Client: The target is a eukaryotic ADP-ribosylation factor.

Target sequence: MGLAFSKLFDRLWGKKEMRILMVGLDAAGKTTILYKLKLGEIVTTIPTIGFNVETVEYKNIQFTVWDVGGQDKIRPLWRHYFQNTQGIIFVVDSNDRDRIVEAREELQRMLNEDELRDAILLVFANKQDLPNAMNAAEITDKLGLHSLRQRAWYIQSTCATSGDGLYEGLEWLANTLRKAGHQ

Starting nanobody: QVQLVESGGGLVQTGGSLRLSCAASGRPLSDMVVGWFRQAPGKEREFVSSINNPGSTTFYANSVKGRFTISRDNAKNTVYLQMNSLKAEDTAVYYCAALVPRRISPDLRRPYFYWGQGTQVTVSS

Folding the sequences together gives this model.
Amino acid sequence: MGLAFSKLFDRLWGKKEMRILMVGLDAAGKTTILYKLKLGEIVTTIPTIGFNVETVEYKNIQFTVWDVGGQDKIRPLWRHYFQNTQGIIFVVDSNDRDRIVEAREELQRMLNEDELRDAILLVFANKQDLPNAMNAAEITDKLGLHSLRQRAWYIQSTCATSGDGLYEGLEWLANTLRKAGHQ
Amino acid sequence: QVQLVESGGGLVQTGGSLRLSCAASGRPLSDMVVGWFRQAPGKEREFVSSINNPGSTTFYANSVKGRFTISRDNAKNTVYLQMNSLKAEDTAVYYCAALVPRRISPDLRRPYFYWGQGTQVTVSS
Repeated sequence: MGLAFSKLFDRLWGKKEMRILMVGLDAAGKTTILYKLKLGEIVTTIPTIGFNVETVEYKNIQFTVWDVGGQDKIRPLWRHYFQNTQGIIFVVDSNDRDRIVEAREELQRMLNEDELRDAILLVFANKQDLPNAMNAAEITDKLGLHSLRQRAWYIQSTCATSGDGLYEGLEWLANTLRKAGHQ
Repeated sequence: QVQLVESGGGLVQTGGSLRLSCAASGRPLSDMVVGWFRQAPGKEREFVSSINNPGSTTFYANSVKGRFTISRDNAKNTVYLQMNSLKAEDTAVYYCAALVPRRISPDLRRPYFYWGQGTQVTVSS
């Protein structure tokens, strides 16, 4: 029923501590994805980056979930949560045409942060089960992913409620993190 | 509910110093990222400085680097901004802000930041 995603991250076992930031506009499906990973119970901890968050820790990997968008003058405080991040999962609601431009703008602001300069990017084009959802090619275009330079990226169509596409996207993420760190 | 109260503002001459305080109630500041922002008349509020909850990482706007120092005293539930070598362009209302991360539960709404009321800093020649 749920996939054993732990096997993907076992490939990173014995490596440096890894931080993966899962972000996206509200209601994009980040919480559903986190529960689907079944990497362990969600534990409230005080991480070294200085905020009390909902995290899932699996071996050397810490997933931290954060909403972007609708934010205002306190965005500069977010850079405290970007430190030591090696991977970004950007979750997009593929059916939300009204907010896709806002999603692009938030993605670009994040990618321009100095602390995220070396992070690889996985985009989940979520909610692909909906009949009017934008496909991955359309989301690639609207997010401007082809214009990214010097950054590894990948886009994967997903349905977080069923789990469809999650393994494939996370497989790319795990493999790419392994190569970036160790050859 | 978190409440933030700034203090320590006032009138100071160019080249002088002030220390601002941001005292929190309702929740430990040690759970939060804290920052200082300022707003001059007719301008938008701008970032000044920030500090993570253990105090190991700080950031500063370029305009204040080397002159301002942010610090925290978790026992007093207070964050400080030491402002040295003040200039006329530092004149503004200074606001403390705290960011509390959103919980990832599906049934949680998004209460994740708080502002103080502000304290006036006026730098005169």

Consultant: Every structure and effect here is computed, and none has experimental confirmation.

Client: Numbering each chain sequentially, what consequence does L99F, in the binder's CDR3, have for binding?

Consultant: Binding is predicted to become weaker. The mutation puts an aromatic ring in place of a branched aliphatic side chain. Neither the start nor the mutant settles into a credible pose, so the comparison is uncertain and no contact explains it. The start remains the working design.

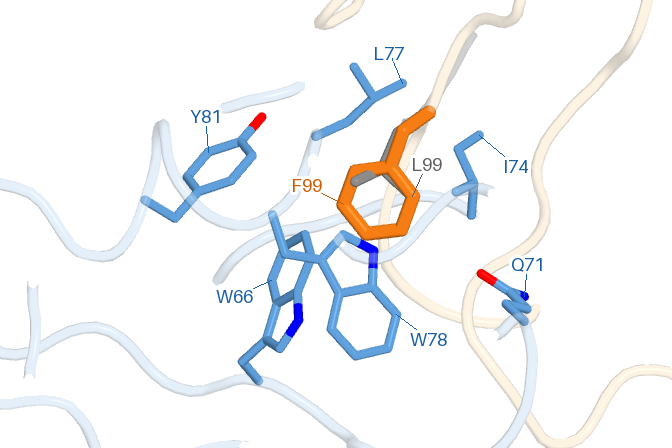
L99F near target I74, L77, W78 and Y81, with the old side chain gray, the new one orange and target residues blue. Only one of the repeated predictions is pictured each time, with dashes for its possible hydrogen bonds; some don't hold up in repeat predictions, and the text doesn't count them.

Client: Do V33S and G35V, together in CDR1, do anything to binding at all?

Consultant: Yes, they are predicted to weaken it. Position 33 becomes small and polar while 35 gains a branched side chain. The binder's placement stays uncertain, so I can't tie the decline to either, and both are dropped.

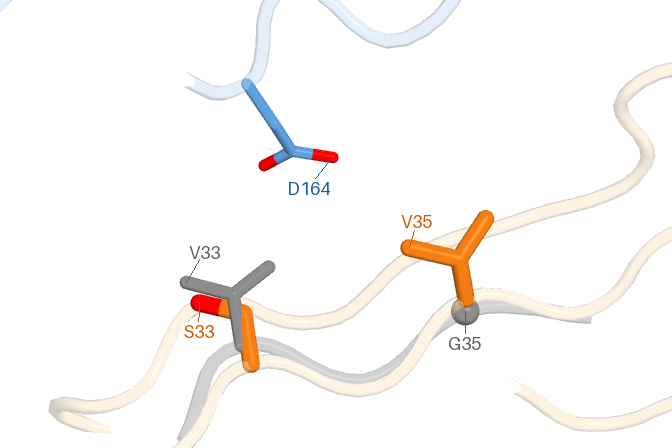
V33S and G35V near target D164, with the old binder overlaid on the new pose.

Client: For the CDR2 mutant with T58I and F59Q, which way does binding move?

Consultant: Downward, in the prediction. A hydroxyl is lost at 58, and a polar amide replaces the ring at 59. With no reliable pose before or after, the cause is unclear. Neither is kept.

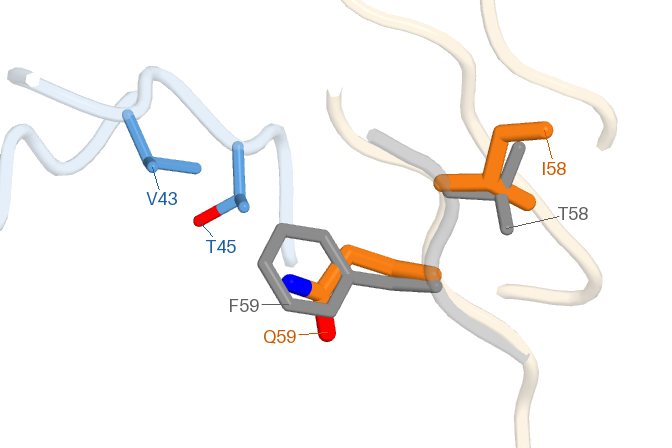
T58I and F59Q near target V43 and T45, with the old binder overlaid on the new pose.

Client: How would you characterise the effect of R103P with F113L, in CDR3?

Consultant: Unfavourable: modelled binding suffers. Proline removes a positive charge and restricts the backbone, while leucine shrinks a hydrophobic side chain. There is still no trustworthy interface to interpret, and the start stands.

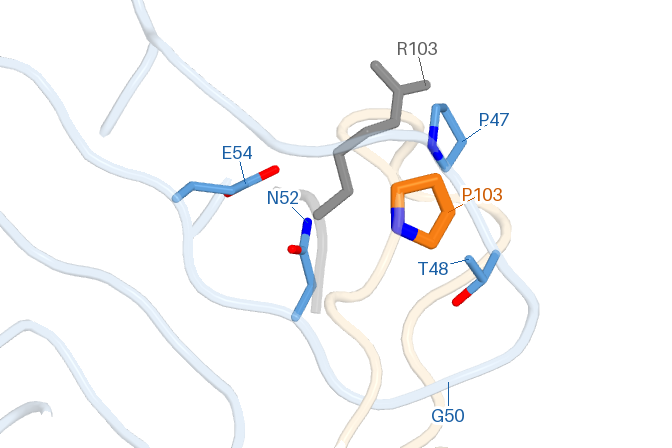
R103P near target P47, T48, G50, N52 and E54.

Client: Should I expect T57Y and F59Y, in CDR2, to leave binding intact or change it?

Consultant: Expect a change for the worse. Tyrosines can both pack and hydrogen bond, but this pair brings no well-defined pose, so I can't say why it fares worse. It is set aside.

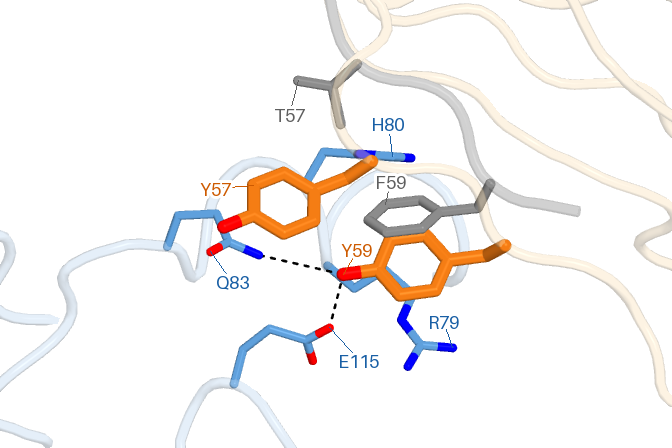
T57Y and F59Y near target R79, H80, Q83 and E115.

Client: What follows from combining V34S in CDR1 with S50Q and F59T in CDR2?

Consultant: Predicted binding becomes weaker. Two hydrophobic side chains turn small and polar, and position 50 lengthens. The docking remains too doubtful to single out a cause, and none is carried forward.

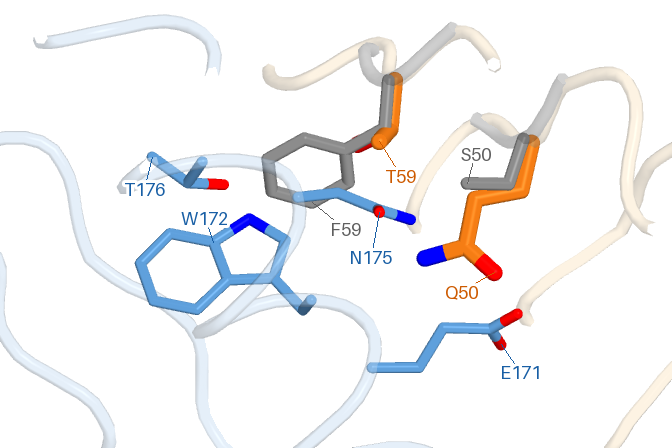
S50Q and F59T near target E171, W172, N175 and T176, with the old binder overlaid on the new pose.

Client: Does S50E alone do anything to binding?

Consultant: Yes, it weakens computed binding. CDR2 gains a longer, negatively charged side chain, but without a dependable pose I can't tell whether size or charge matters. The start is still the working design.

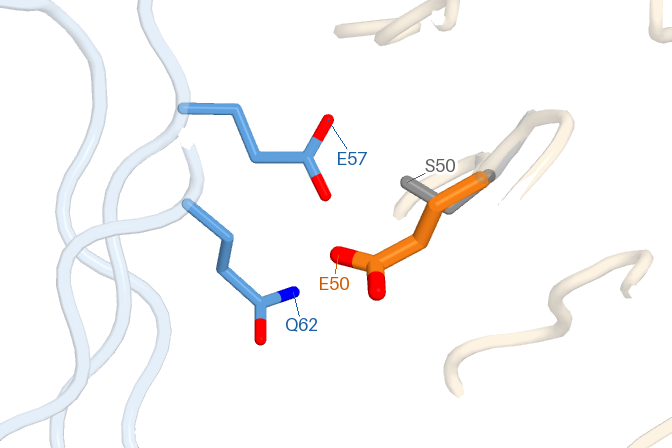
S50E near target E57 and Q62, with the old binder overlaid on the new pose.

Client: Which direction does binding take with D107G and P111I, in CDR3?

Consultant: Sharply upward: predicted binding improves greatly, and a credible pose appears. Binder G107 makes a backbone-to-backbone hydrogen bond with target E57. Binder I111 makes one with target V53 and packs against target V53 and Y81. CDR3 thus lies along a target strand.

Proline has no backbone NH to donate, so isoleucine may allow this pairing while adding hydrophobic contact. Glycine adds flexibility and removes a negative charge that could repel target E57. The two arrive together, so neither gets sole credit. This mutant becomes the working design.

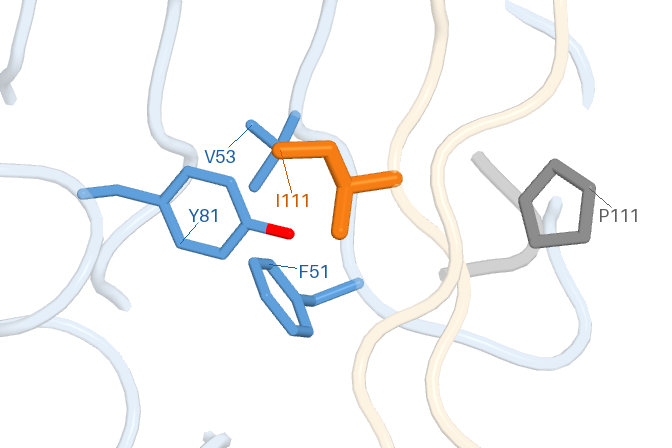
P111I near target F51, V53 and Y81, with the old binder overlaid on the new pose.

Client: Characterise the effect of F59V in CDR2, with S105L and I111V in CDR3.

Consultant: Very unfavourable: predicted binding suffers badly, and the pose becomes unreliable. In the working design, binder F59 rests against target R79 and H80, I111 against target V53 and Y81, and S105 has no consistent partner. Shrinking two packing side chains may cost too much contact, though the added leucine could also contribute. All three are discarded.

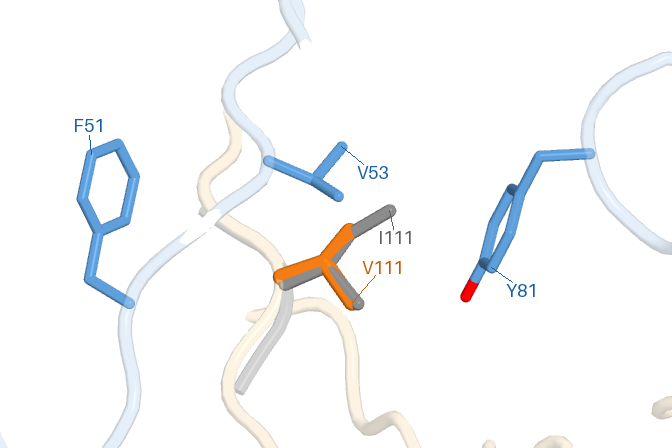
I111V near target F51, V53 and Y81.

Client: Should I expect L108Y, in CDR3, to change binding?

Consultant: Yes, for the better, according to the prediction. Binder L108 only grazes target E54, T55 and V56, whereas tyrosine packs against target E41, I42 and V56. Its larger ring seems to span the gap between the target's strand and the neighbouring loop. Binder S105 also gains a hydrogen bond to the backbone of target E41, and binder I111 reaches target W78. This single mutation joins the working design.

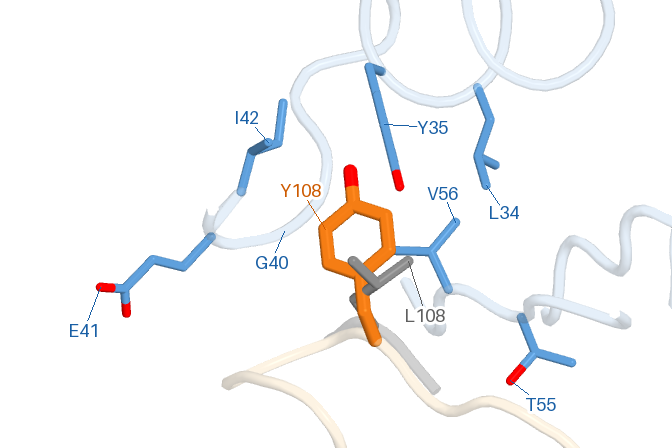
L108Y near target E41, I42, T55 and V56.

Client: What consequence does S50I in CDR2, with R109W and F113T in CDR3, have?

Consultant: Modelled binding becomes much weaker, and no convincing pose survives. Binder S50 hydrogen bonds to target H80 in the working design, which isoleucine's side chain cannot do. Binder R109 pairs its backbone with target T55 and forms a salt bridge with target E57, while F113 packs against target G50, F51 and I74. The mutant gives up a hydroxyl, a charge and a ring at once, so the blame can't be divided. We keep the working design.

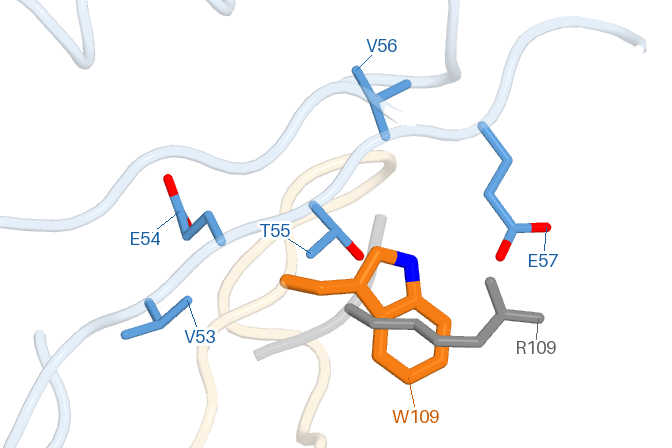
R109W near target V53 through E57, with the mutant overlaid on the earlier design's pose.

Client: Does F59G in CDR2, with I104P and Y108F in CDR3, do anything?

Consultant: Yes, it greatly weakens predicted binding and leaves the pose in doubt. Glycine removes the binder ring lying against target R79 and H80. Phenylalanine strips the hydroxyl from binder Y108, which packs against target E41, I42 and V56. Binder I104 has no regular contact, but proline there might distort the loop. Any of these could matter, and none is kept.

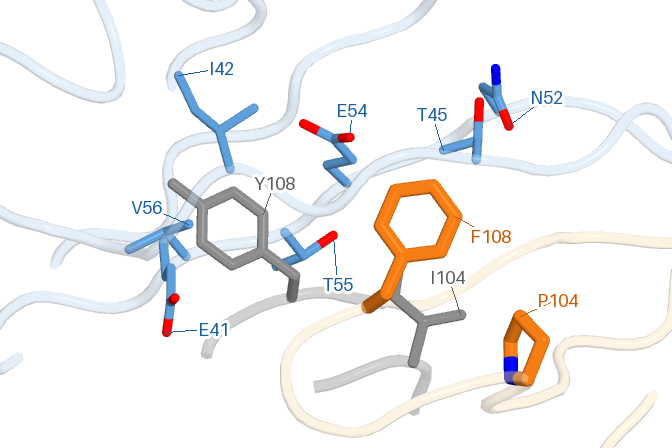
I104P and Y108F near target E41, I42, T45, E54 and V56.

Client: For N52G in CDR2, with R109S and F113L in CDR3, which way does binding go?

Consultant: Upward: computed binding improves. Binder position 52 goes from packing against target H80 to just brushing it. S109 keeps the backbone bond to target T55 but loses the salt bridge to target E57. L113 retains target I74 while giving up G50 and F51. Binder S105 gains packing against target E41, but binder F37, L99 and W115 lose contacts with target P76, I74 and K73, respectively.

These mostly lost contacts don't explain the gain, though smaller side chains might let the loops settle better. F113L also appears in an earlier, weaker mutant, but with a different partner and background, so its own effect is unknown. All three enter the working design.

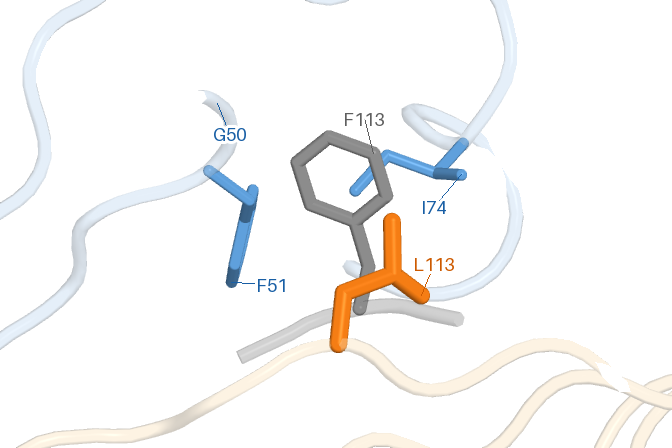
F113L near target G50, F51 and I74.

Client: How would you characterise S109R, R110G and I111V together, in CDR3?

Consultant: Strongly unfavourable for predicted binding. Binder R109 restores the salt bridge to target E57. However, position 110 loses its hydrogen bond to the backbone of target I46, and the glycine only skims target V53. Binder V111 keeps the backbone bond to target V53 and the packing on V53 and Y81, but no longer reaches T55. Binder S105 and P106 also lose their hold on target E41.

I infer that the salt bridge cannot make up for the looser grip on the target's loops. The working design stays.

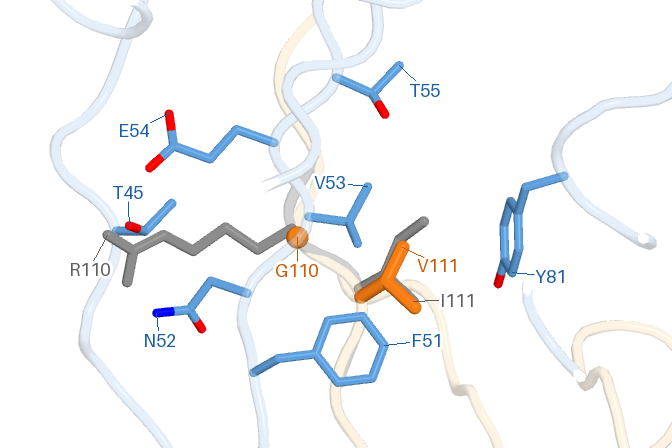
R110G and I111V near target T45, F51, V53, T55 and Y81.

Client: Should I expect P106H and S109T, in CDR3, to leave binding intact?

Consultant: No, expect it to get far worse, with no dependable pose. In the working design, binder P106 packs against target E41 and shares a backbone hydrogen bond with it, while S109 pairs with target T55. Histidine may release a bend that proline holds, or threonine's extra methyl may crowd the paired strands. Both are rejected.

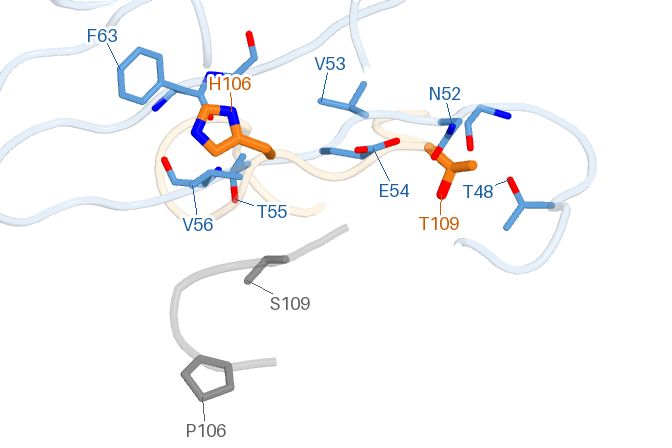
P106H and S109T near target F51 through V56, with the mutant overlaid on the earlier design's pose.

Client: Which design comes out best overall?

Consultant: The one carrying N52G, D107G, L108Y, R109S, P111I and F113L. Its predicted binding is far better than the start's, although the interface is modelled with only moderate confidence.

Final sequence: QVQLVESGGGLVQTGGSLRLSCAASGRPLSDMVVGWFRQAPGKEREFVSSIGNPGSTTFYANSVKGRFTISRDNAKNTVYLQMNSLKAEDTAVYYCAALVPRRISPGYSRIYLYWGQGTQVTVSS

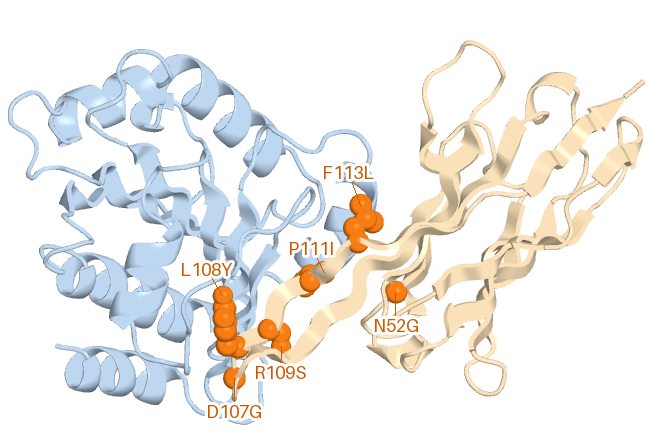
The whole final complex, with the target pale blue, the binder pale orange and side chains that differ from the start as orange spheres.

Client: What does this target want from a binder?

Consultant: The predictions favour a CDR3 that pairs its backbone with the target's strand: binder G107 with target E57, S109 with T55, and I111 with V53. That suggests a flexible, uncharged residue at 107 and a branched hydrophobic one with a free backbone NH at 111. Serine suffices at 109, where the salt bridge appears dispensable.

The clearest single preference is tyrosine over leucine at binder 108. In the final model it packs against target E41, I42, E54 and V56 and hydrogen bonds to E54. Around it, binder S105 and P106 hold target E41, and binder R110 bonds to the backbone of target I46.

The target's 74–81 stretch is met mainly by hydrophobic side chains. Binder F37, L113 and W115 contact target I74, L99 meets L77 and Y81, and V33 meets H80 and Y81. Binder F59 lays its ring against target R79 and H80, and the small, polar S50 hydrogen bonds to H80.

The predictions argue against restoring aspartate at binder 107 together with proline at 111. They also disfavour combinations that shrink F59 or I111, or replace S50, P106 or R110. Those warnings rest largely on grouped mutations, so each position's share remains uncertain.